Target, a GIY-YIG nuclease family protein from Bacteroidales (possibly a single domain of it): MKVYSLIFKGYWRDENRSGIPSVSGIYLVYRCKYNPDSDTVSLIEILYIGQAQNLNERHINHERRSDFLRQCKAGETLCYSVAEVNSPDLNVVENALIFAQKPPLNDKYKDGFNYDASEFHLEGRCNLMKHTDFTIK

Starting binder, a nanobody (VHH): QVKLQESGGGLVQPGGSLRLSCASSVPISIFNNMGWYRQAPGKQRELVAGINDLGYTNYADSVKGRFTISRDDAKNTVFLQMNSLTTEDTAVYYCNANVAREGDGTNYWGQGTQVTVSS

Here is the predicted structure of the unmutated complex.
């Protein structure tokens, strides 16, 4: 059984998305509120989970960004977390995380896992993920 | 130094109730997120319930309708009301708090409190 370990880094606010690393991996799109007095974000909801061969390029030119912004209420914005994942593993990891989390804006992979049984460990900046250590069959 | 202390665990029969408390050594208003995780023997840690500094809550599917998370900023405490307990709820329950800074955030964990549901 394959074991996948992800270390999430974040949270980049949308206006600072150009700072996201240029690596392959998985990303979480959050609805959040920025707190300027403390320089923190209040995480409200994970809207979407996706993958990219280059996480930086994906966030600069994301086709769904206007859809994500429409979920934000007044005073809210988007922020992001990312985990580096090698390119051959992107599809299996994305499927697993979407199936486990079922974010409202994801269409694919909510109903099943299409790969061999696998074990997942998530750490770091992935607050609001429902499952951080799990096995999917 | 931030310290989180859980209390309220113990032995309870199925169908019973418990209320867990997580007392913070600092005002809980500094945390963007607080929550409860649990870990049963031989199982992996899972999120049970979370609450953010705006009052938004989230729950694991297995506890929705049975568990309620709440916060009392004046007491620097987060609570987990657990009703209709089953043997599947037996675990060590951990309090978690997070300061979510852009680029890097800090997580704090308590030492855990045992909840045992047995007939």
């Amino acid at each position: 059984m394959k074991v996948y370990s992800l270390i999430f880094k974040g949270y980049w606010r949308d206006e600072n998305r150009s700072g996201i690393p240029s690596v392959s991996g998985i990303y979480l799109v959050y609805r959040c509120k920025y707190n300027p007095d403390s320089d923190t974000v209040s995480l409200i909801e994970i809207l979407y989970i996706g993958q990219a061969q280059n996480l930086n390029e994906r966030h600069i030119n994301h086709e769904r960004r206007s859809d994500f912004l429409r979920q934000c209420k007044a005073g809210e914005t988007l922020c992001y977390s990312v985990a580096e994942v090698n390119s051959p593993d992107l599809n299996v990891v994305e499927n697993a995380l979407i199936f486990a989390q079922k974010p409202p804006l994801n269409d694919k992979y909510k109903d099943g896992f299409n790969y061999d049984a696998s074990e997942f460990h998530l750490e770091g900046r992935c607050n609001l993920m429902k499952h951080t250590d799990f096995t999917i069959k | 130094q931030v310290k989180l202390q859980e209390s309220g665990g113990g032995l309870v029969q199925p169908g019973g109730s418990l209320r867990l408390s997580c007392a913070s050594s600092v005002p809980i208003s500094i945390f963007n997120n607080m929550g409860w995780y649990r870990q049963a023997p031989g199982k992996q840690r899972e999120l049970v319930a979370g609450i953010n500094d705006l009052g938004y809550t989230n729950y694991a599917d297995s506890v929705k309708g049975r568990f309620t998370i709440s916060r009392d900023d004046a007491k620097n405490t987060v609570f987990l009301q657990m009703n209709s307990l089953t043997t599947e709820d037996t675990a060590v329950y951990y309090c978690n708090a997070n300061v979510a800074r852009e680029g890097d955030g800090t997580n704090y964990w308590g030492q855990g409190t045992q909840v045992t549901v047995s007939s």

The site comprised target strands around Thr40–Ile44 and Asp133–Phe134, with loops around Gly10–Asn16 and Arg125–Lys130. The binder's CDR1 and CDR2 met the Thr40–Ile44 stretch, CDR3 reached Val41 and the loops, and framework residues Gln44 and Leu47 lay against target Asp133, Phe134 and Lys130. Numbering is sequential along each chain, with no antibody scheme applied. All structures and changes in binding were predicted by computer, and none was measured experimentally. Each variant was made from, and compared with, the working design, initially the starting binder.

Y56P/E102Y underperformed in silico. In CDR2, Tyr56 had hydrogen-bonded to target Arg31 and rested against Ile44, while Glu102 in CDR3 had lain against target Trp12 and hydrogen-bonded to Asn16. The variant could not be placed reliably, so its contacts were unknown. Proline restricts the backbone and tyrosine is bulkier than glutamate, but neither edit could be singled out.

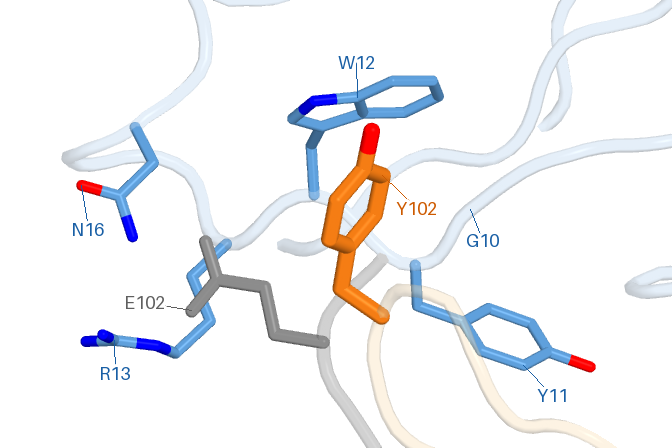
E102Y near target Trp12, Arg13 and Asn16, with the old side chain in gray, the new one in orange and target residues in blue, as in all close-ups. These views use one predicted model apiece and draw its polar contacts as dashes; only those that persist from model to model count as bonds in the text.

Y56T/A100R was strongly disfavored by the calculation, and no dependable binding mode emerged. Ala100 in CDR3 had nestled against target Tyr11 and Val41, pairing its backbone with that of Val41. Arginine may have been too large for that space, although the shorter Thr56 could also have lost the reach to target Arg31.

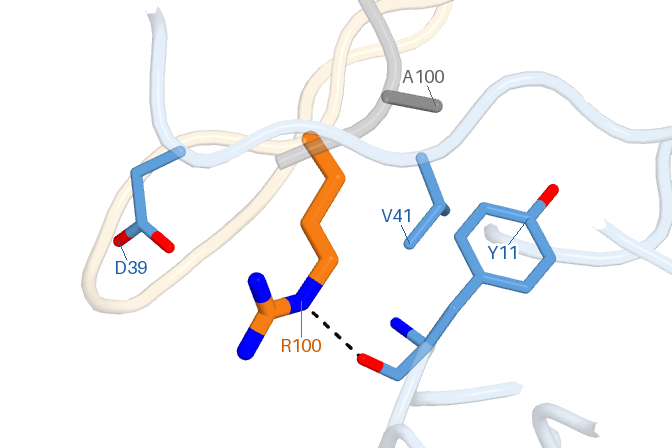
A100R beside target Tyr11, Asp39 and Val41.

N32G/G103A came out far behind in the prediction. Asn32 in CDR1 had hydrogen-bonded to target Thr40 and touched Val41, and Gly103 in CDR3 had made a backbone hydrogen bond with target Gly10. The pair removed a polar side chain from one loop and some flexibility from another, and the modelled complex was too uncertain to show which mattered.

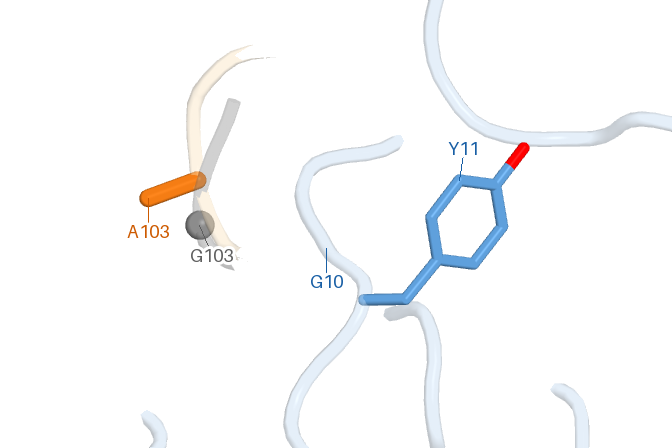
G103A beside target Gly10 and Tyr11.

E102N/G103I performed about as well as the working design in silico. The shorter Asn102 gave up the hydrogen bond to target Asn16 and only grazed its surroundings. Ile103 traded the backbone bond with target Gly10 for contact with Trp12. Hydrophobic contact may have offset the polar losses, and glycine was evidently not indispensable at position 103.

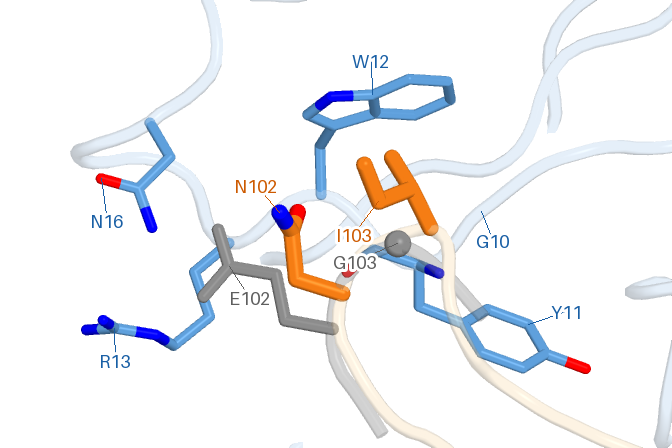
E102N/G103I near target Gly10, Trp12 and Asn16.

L54Q/D104Q left predicted binding essentially unchanged. Leu54 in CDR2 had leaned against target Lys33, Ser42 and Ile44, whereas Gln54 kept only Lys33 of these and hydrogen-bonded to Asn35. Position 104 stayed at the fringe of the interface. Binder Asn33 gained a hydrogen bond to the target's Leu43 backbone, and binder Arg45 engaged target Thr132 and Asp133, without net benefit. The working design remained the starting binder.

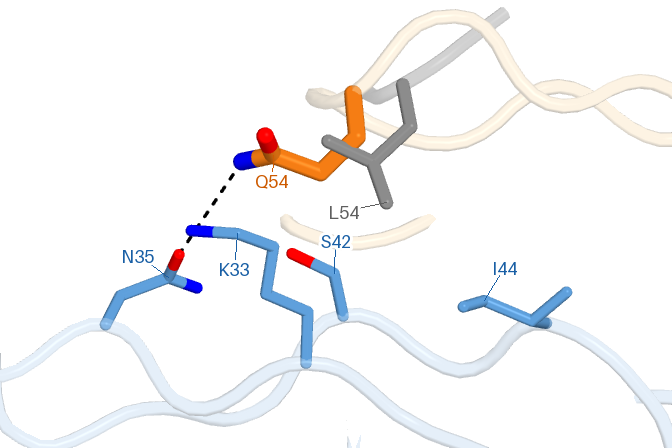
L54Q among target Lys33, Asn35, Ser42 and Ile44.

N107D outperformed the working design in silico. Asn107 in CDR3 had only brushed target Gly124 and Asn127, but the similarly sized, negatively charged Asp107 formed a salt bridge with target Arg125. Binder Glu102 also gained a hydrogen bond to the target's Arg13 backbone, while binder Asn98 lost contact with Asn127. Charge pairing was the likeliest source of the gain, and N107D was carried forward.

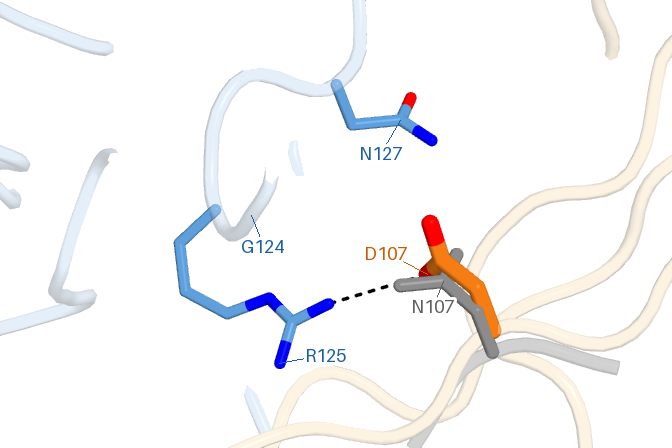
N107D near target Gly124, Arg125 and Asn127.

N32D/D53E was expected to hurt binding severely. Binder Asn32 and Asp53 had hydrogen-bonded to target Thr40 and Ser42, respectively, and the variant yielded no trustworthy complex. Aspartate lacks the hydrogen-bond donor of the asparagine side chain, and glutamate extends the carboxylate by a carbon. Either change, or repulsion between the resulting acids, might have upset the fit along this strand.

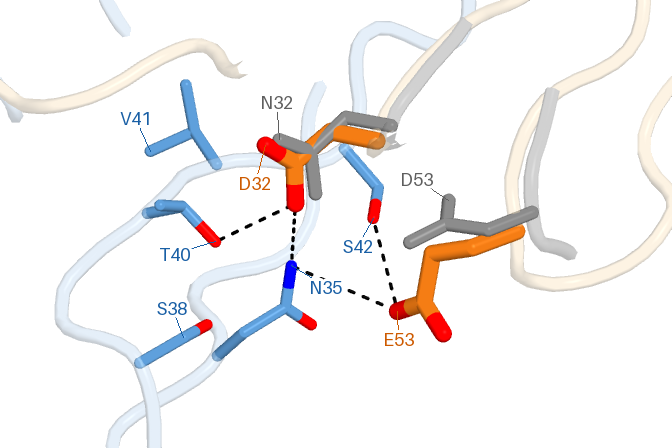
N32D/D53E near target Thr40, Val41 and Ser42.

D53G underperformed by a wide margin in silico. This single edit removed the CDR2 side chain that bonded to target Ser42, and the binder could no longer be positioned with confidence. Position 53 thus appeared to need a polar side chain for Ser42, though glycine may also have loosened the loop.

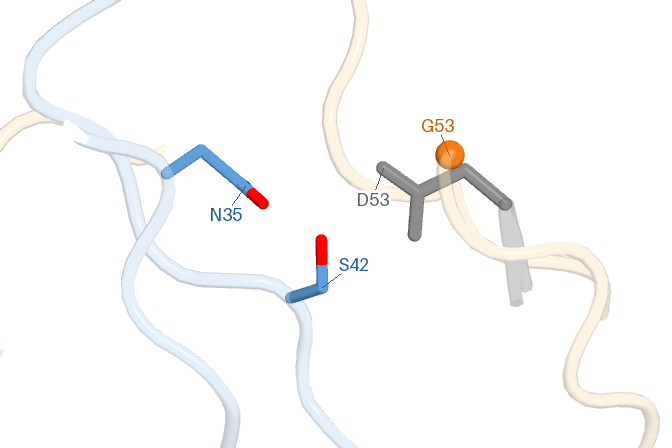
D53G beside target Asn35 and Ser42.

N32M was heavily disfavored by the calculation, again leaving the binding mode unresolved. Methionine is longer than asparagine and could not have replaced its hydrogen bond to target Thr40. Together with the paired glycine and aspartate variants, this suggested that binder position 32 required a compact amide.

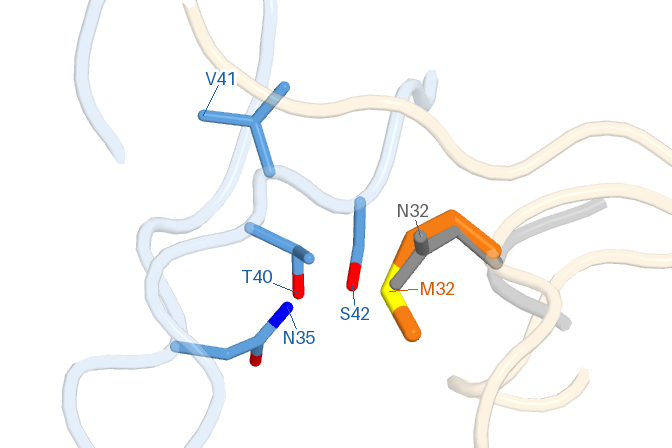
N32M beside target Thr40, Val41 and Ser42.

L54E/G105D came out behind in the prediction. Glu54 formed a salt bridge with target Lys33 but lost leucine's contacts with Ser42 and Ile44. In CDR3, Asp105 replaced a backbone hydrogen bond to target Arg125 with a salt bridge. Binder Asn98 and Gly103 gained hydrogen bonds, while Arg101 and Glu102 lost theirs to the backbone of target Ser38 and Arg13. The new charge pairs may not have repaid the cost of shedding water and shifting CDR3.

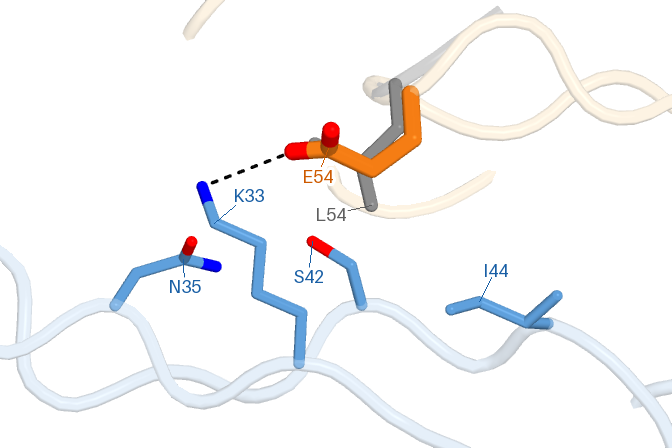
L54E among target Lys33, Asn35, Ser42 and Ile44.

D53N/L54G came out far ahead in the prediction. Asn53 kept the hydrogen bond to target Ser42 without carrying a charge, and Gly54 made no persistent contact with the target. Binder Asn32 gained hydrogen bonds to target Ser42 and the Val41 backbone, although binder Asn33 lost contact with Asn127 and Gly103 lost its bond to Gly10. A neutral amide next to a small, flexible residue may have let CDR1 and CDR2 settle better on the strand. The contributions were not separated, and both edits joined N107D in the working design.

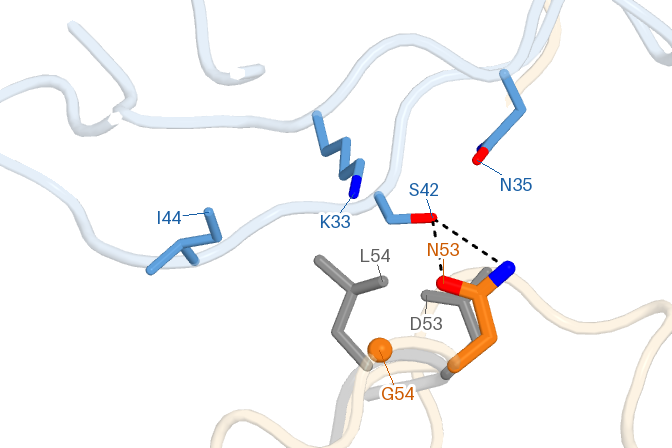
D53N/L54G near target Lys33, Asn35, Ser42 and Ile44.

N53D/G103S was disfavored by the calculation. The restored Asp53 still bonded to target Ser42, but binder Asn32 lost its bond to the Val41 backbone. Ser103 had no lasting contact, where glycine had grazed target Gly10. The result was consistent with a preference for the neutral amide at position 53, although the serine could have contributed.

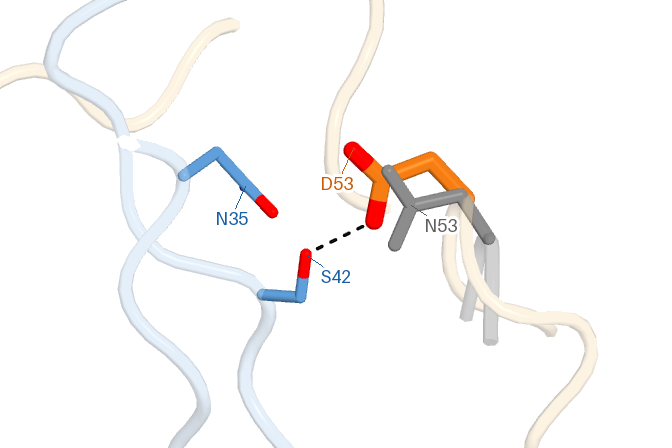
N53D beside target Asn35 and Ser42.

N98L/T106S was favored by the calculation. In CDR3, Asn98 had by then been only in slight contact with target Asn127, whereas Leu98 fitted against Tyr11, Leu43 and Asn127. Ser106, like the threonine before it, merely skimmed target Arg125. Binder Asn96 gained a hydrogen bond to Asn127, and Gly103 and Asp104 formed backbone bonds with target Tyr11 and Gly10, while binder Arg101 drew back from Thr40. Covering the nonpolar surfaces of target Tyr11 and Leu43 was a plausible explanation, but N98L was not tested alone. Both edits entered the working design.

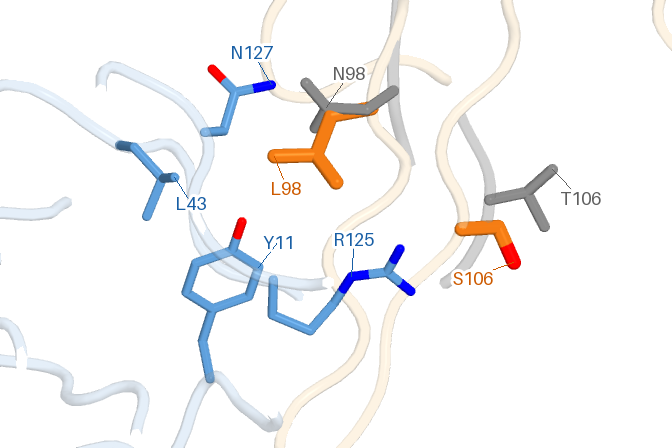
N98L/T106S near target Tyr11, Leu43, Arg125 and Asn127.

N96P/R101S underperformed sharply in silico. Pro96 lost the hydrogen bond to target Asn127, and Ser101 was as peripheral as the arginine had been. Farther away, binder Gln44 and Asn58 lost their bonds to the backbone of target Thr135 and Ile44. Proline, which has no backbone NH, may have distorted the base of CDR3 and shifted the binder, though loss of the arginine could also have mattered.

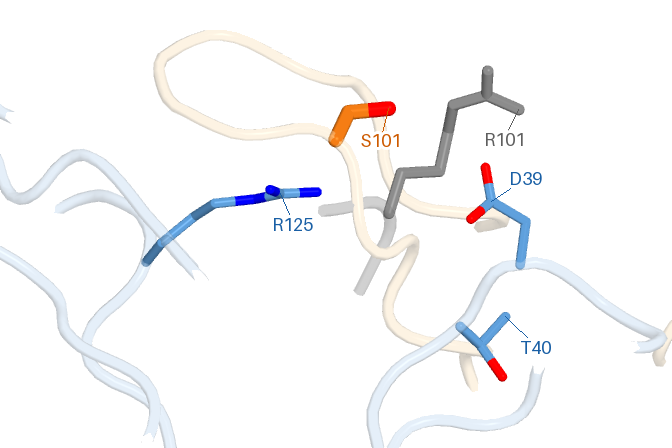
R101S near target Asp39, Thr40 and Arg125.

L98M/E102Q came out roughly level in the prediction and was not kept. Met98 touched the same target residues as leucine, namely Tyr11, Leu43 and Asn127. Gln102 retained hydrogen bonds to target Asn16 and the Arg13 backbone and lay against Trp12. It gave up glutamate's salt bridge with Arg13 and backbone bond with Asp39, but also avoided the like-charge approach to Asp39, so these effects may have cancelled.

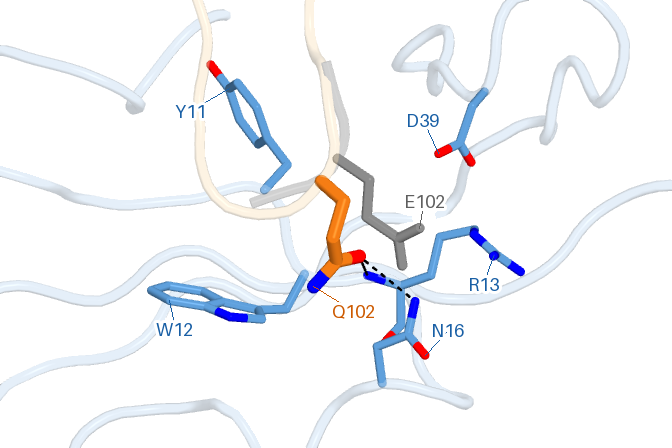
E102Q among target Trp12, Arg13, Asn16 and Asp39.

Y56N/D107Y was expected to hurt binding. Asn56 stayed against target Ile44, as tyrosine had. Tyr107 exchanged the Arg125 salt bridge for hydrogen bonds to target Tyr11 and the backbone of Gly124, Cys126 and Asn127. Binder Asn58 and Gly103 lost their bonds to the backbone of target Ile44 and Tyr11. The new hydrogen bonds apparently did not make up for the lost charge pair, the smaller side chain at position 56, or both.

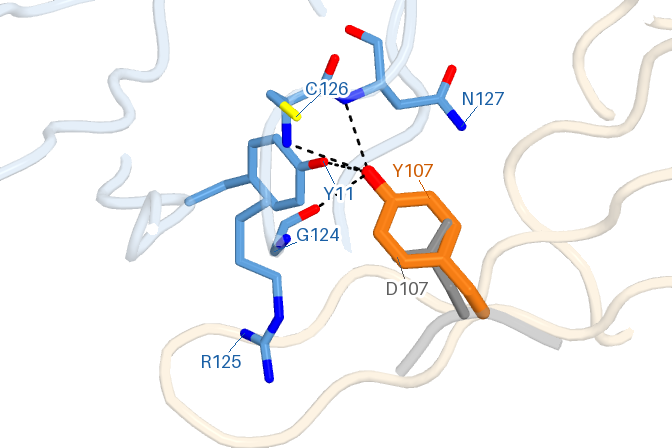
D107Y near target Tyr11, Gly124, Arg125, Cys126 and Asn127.

R101D came out behind in the prediction. Arg101 had made only glancing contact with target Gly10, Tyr11, Asp39 and Thr40, and Asp101 just reached Thr40. Nevertheless, the salt bridge between binder Asp107 and target Arg125 disappeared. Reversing a charge in an already acidic CDR3, near target Asp39, may have rearranged the loop, so even a residue with little direct contact could matter.

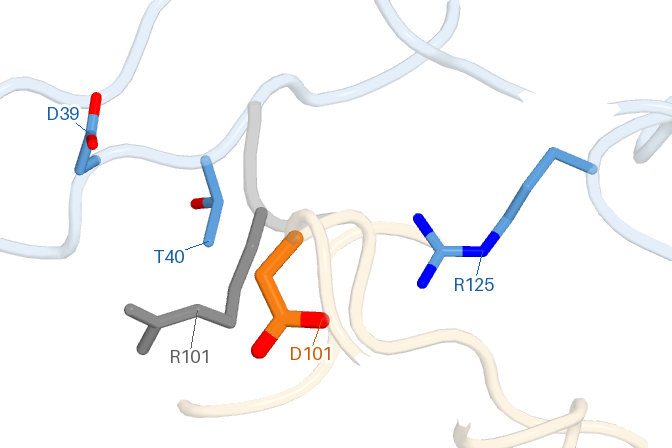
R101D near target Asp39, Thr40 and Arg125.

The best design overall carried D53N/L54G/N98L/T106S/N107D. It far outperformed the starting binder in silico, and its interface was predicted with confidence.

Its sequence was: QVKLQESGGGLVQPGGSLRLSCASSVPISIFNNMGWYRQAPGKQRELVAGINNGGYTNYADSVKGRFTISRDDAKNTVFLQMNSLTTEDTAVYYCNALVAREGDGSDYWGQGTQVTVSS

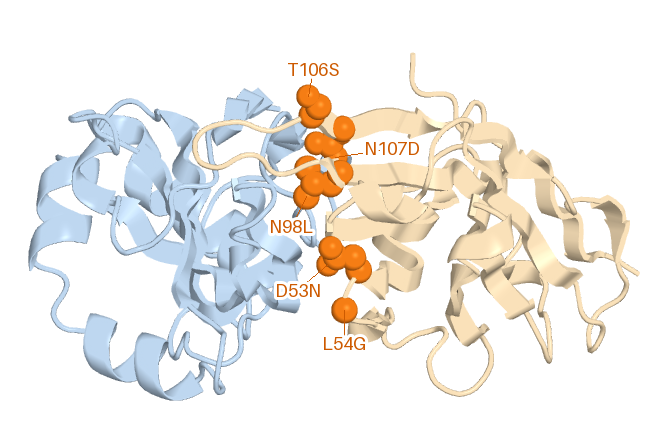
The final complex, with the target in pale blue, the binder in pale orange and side chains that differ from the start as orange spheres.

Along the target's Thr40–Ile44 strand, the predictions favored short, neutral hydrogen-bonding side chains. Binder Asn32 engaged Thr40, Val41 and Ser42, and Asn53, next to Gly54, bonded to Ser42. Binder Asn33, Asn52 and Asn58 bonded to the backbone of Leu43 or Ile44, and Tyr56 covered Ile44. In CDR3, the favored arrangement was a small Ala100 against target Tyr11 and Val41, a hydrophobic leucine or methionine at position 98 against target Tyr11 and Leu43, Asn96 for target Asn127, and an acid at position 107 for target Arg125. Backbone bonds from binder residues 103–105 and framework contacts from Gln44 and Leu47 completed the interface, while positions 102 and 104 accepted some polar replacements.

The predictions disfavored methionine at binder position 32, glycine at 53 and aspartate at 101, each tested alone. Arginine at 100, proline at 96, acids at 54 and 105, tyrosine at 102 or 107 and replacements of Tyr56 appeared only in disfavored pairs, so the case against each was less certain. Extra salt bridges or hydrogen bonds did not reliably help predicted binding when existing contacts were lost in exchange.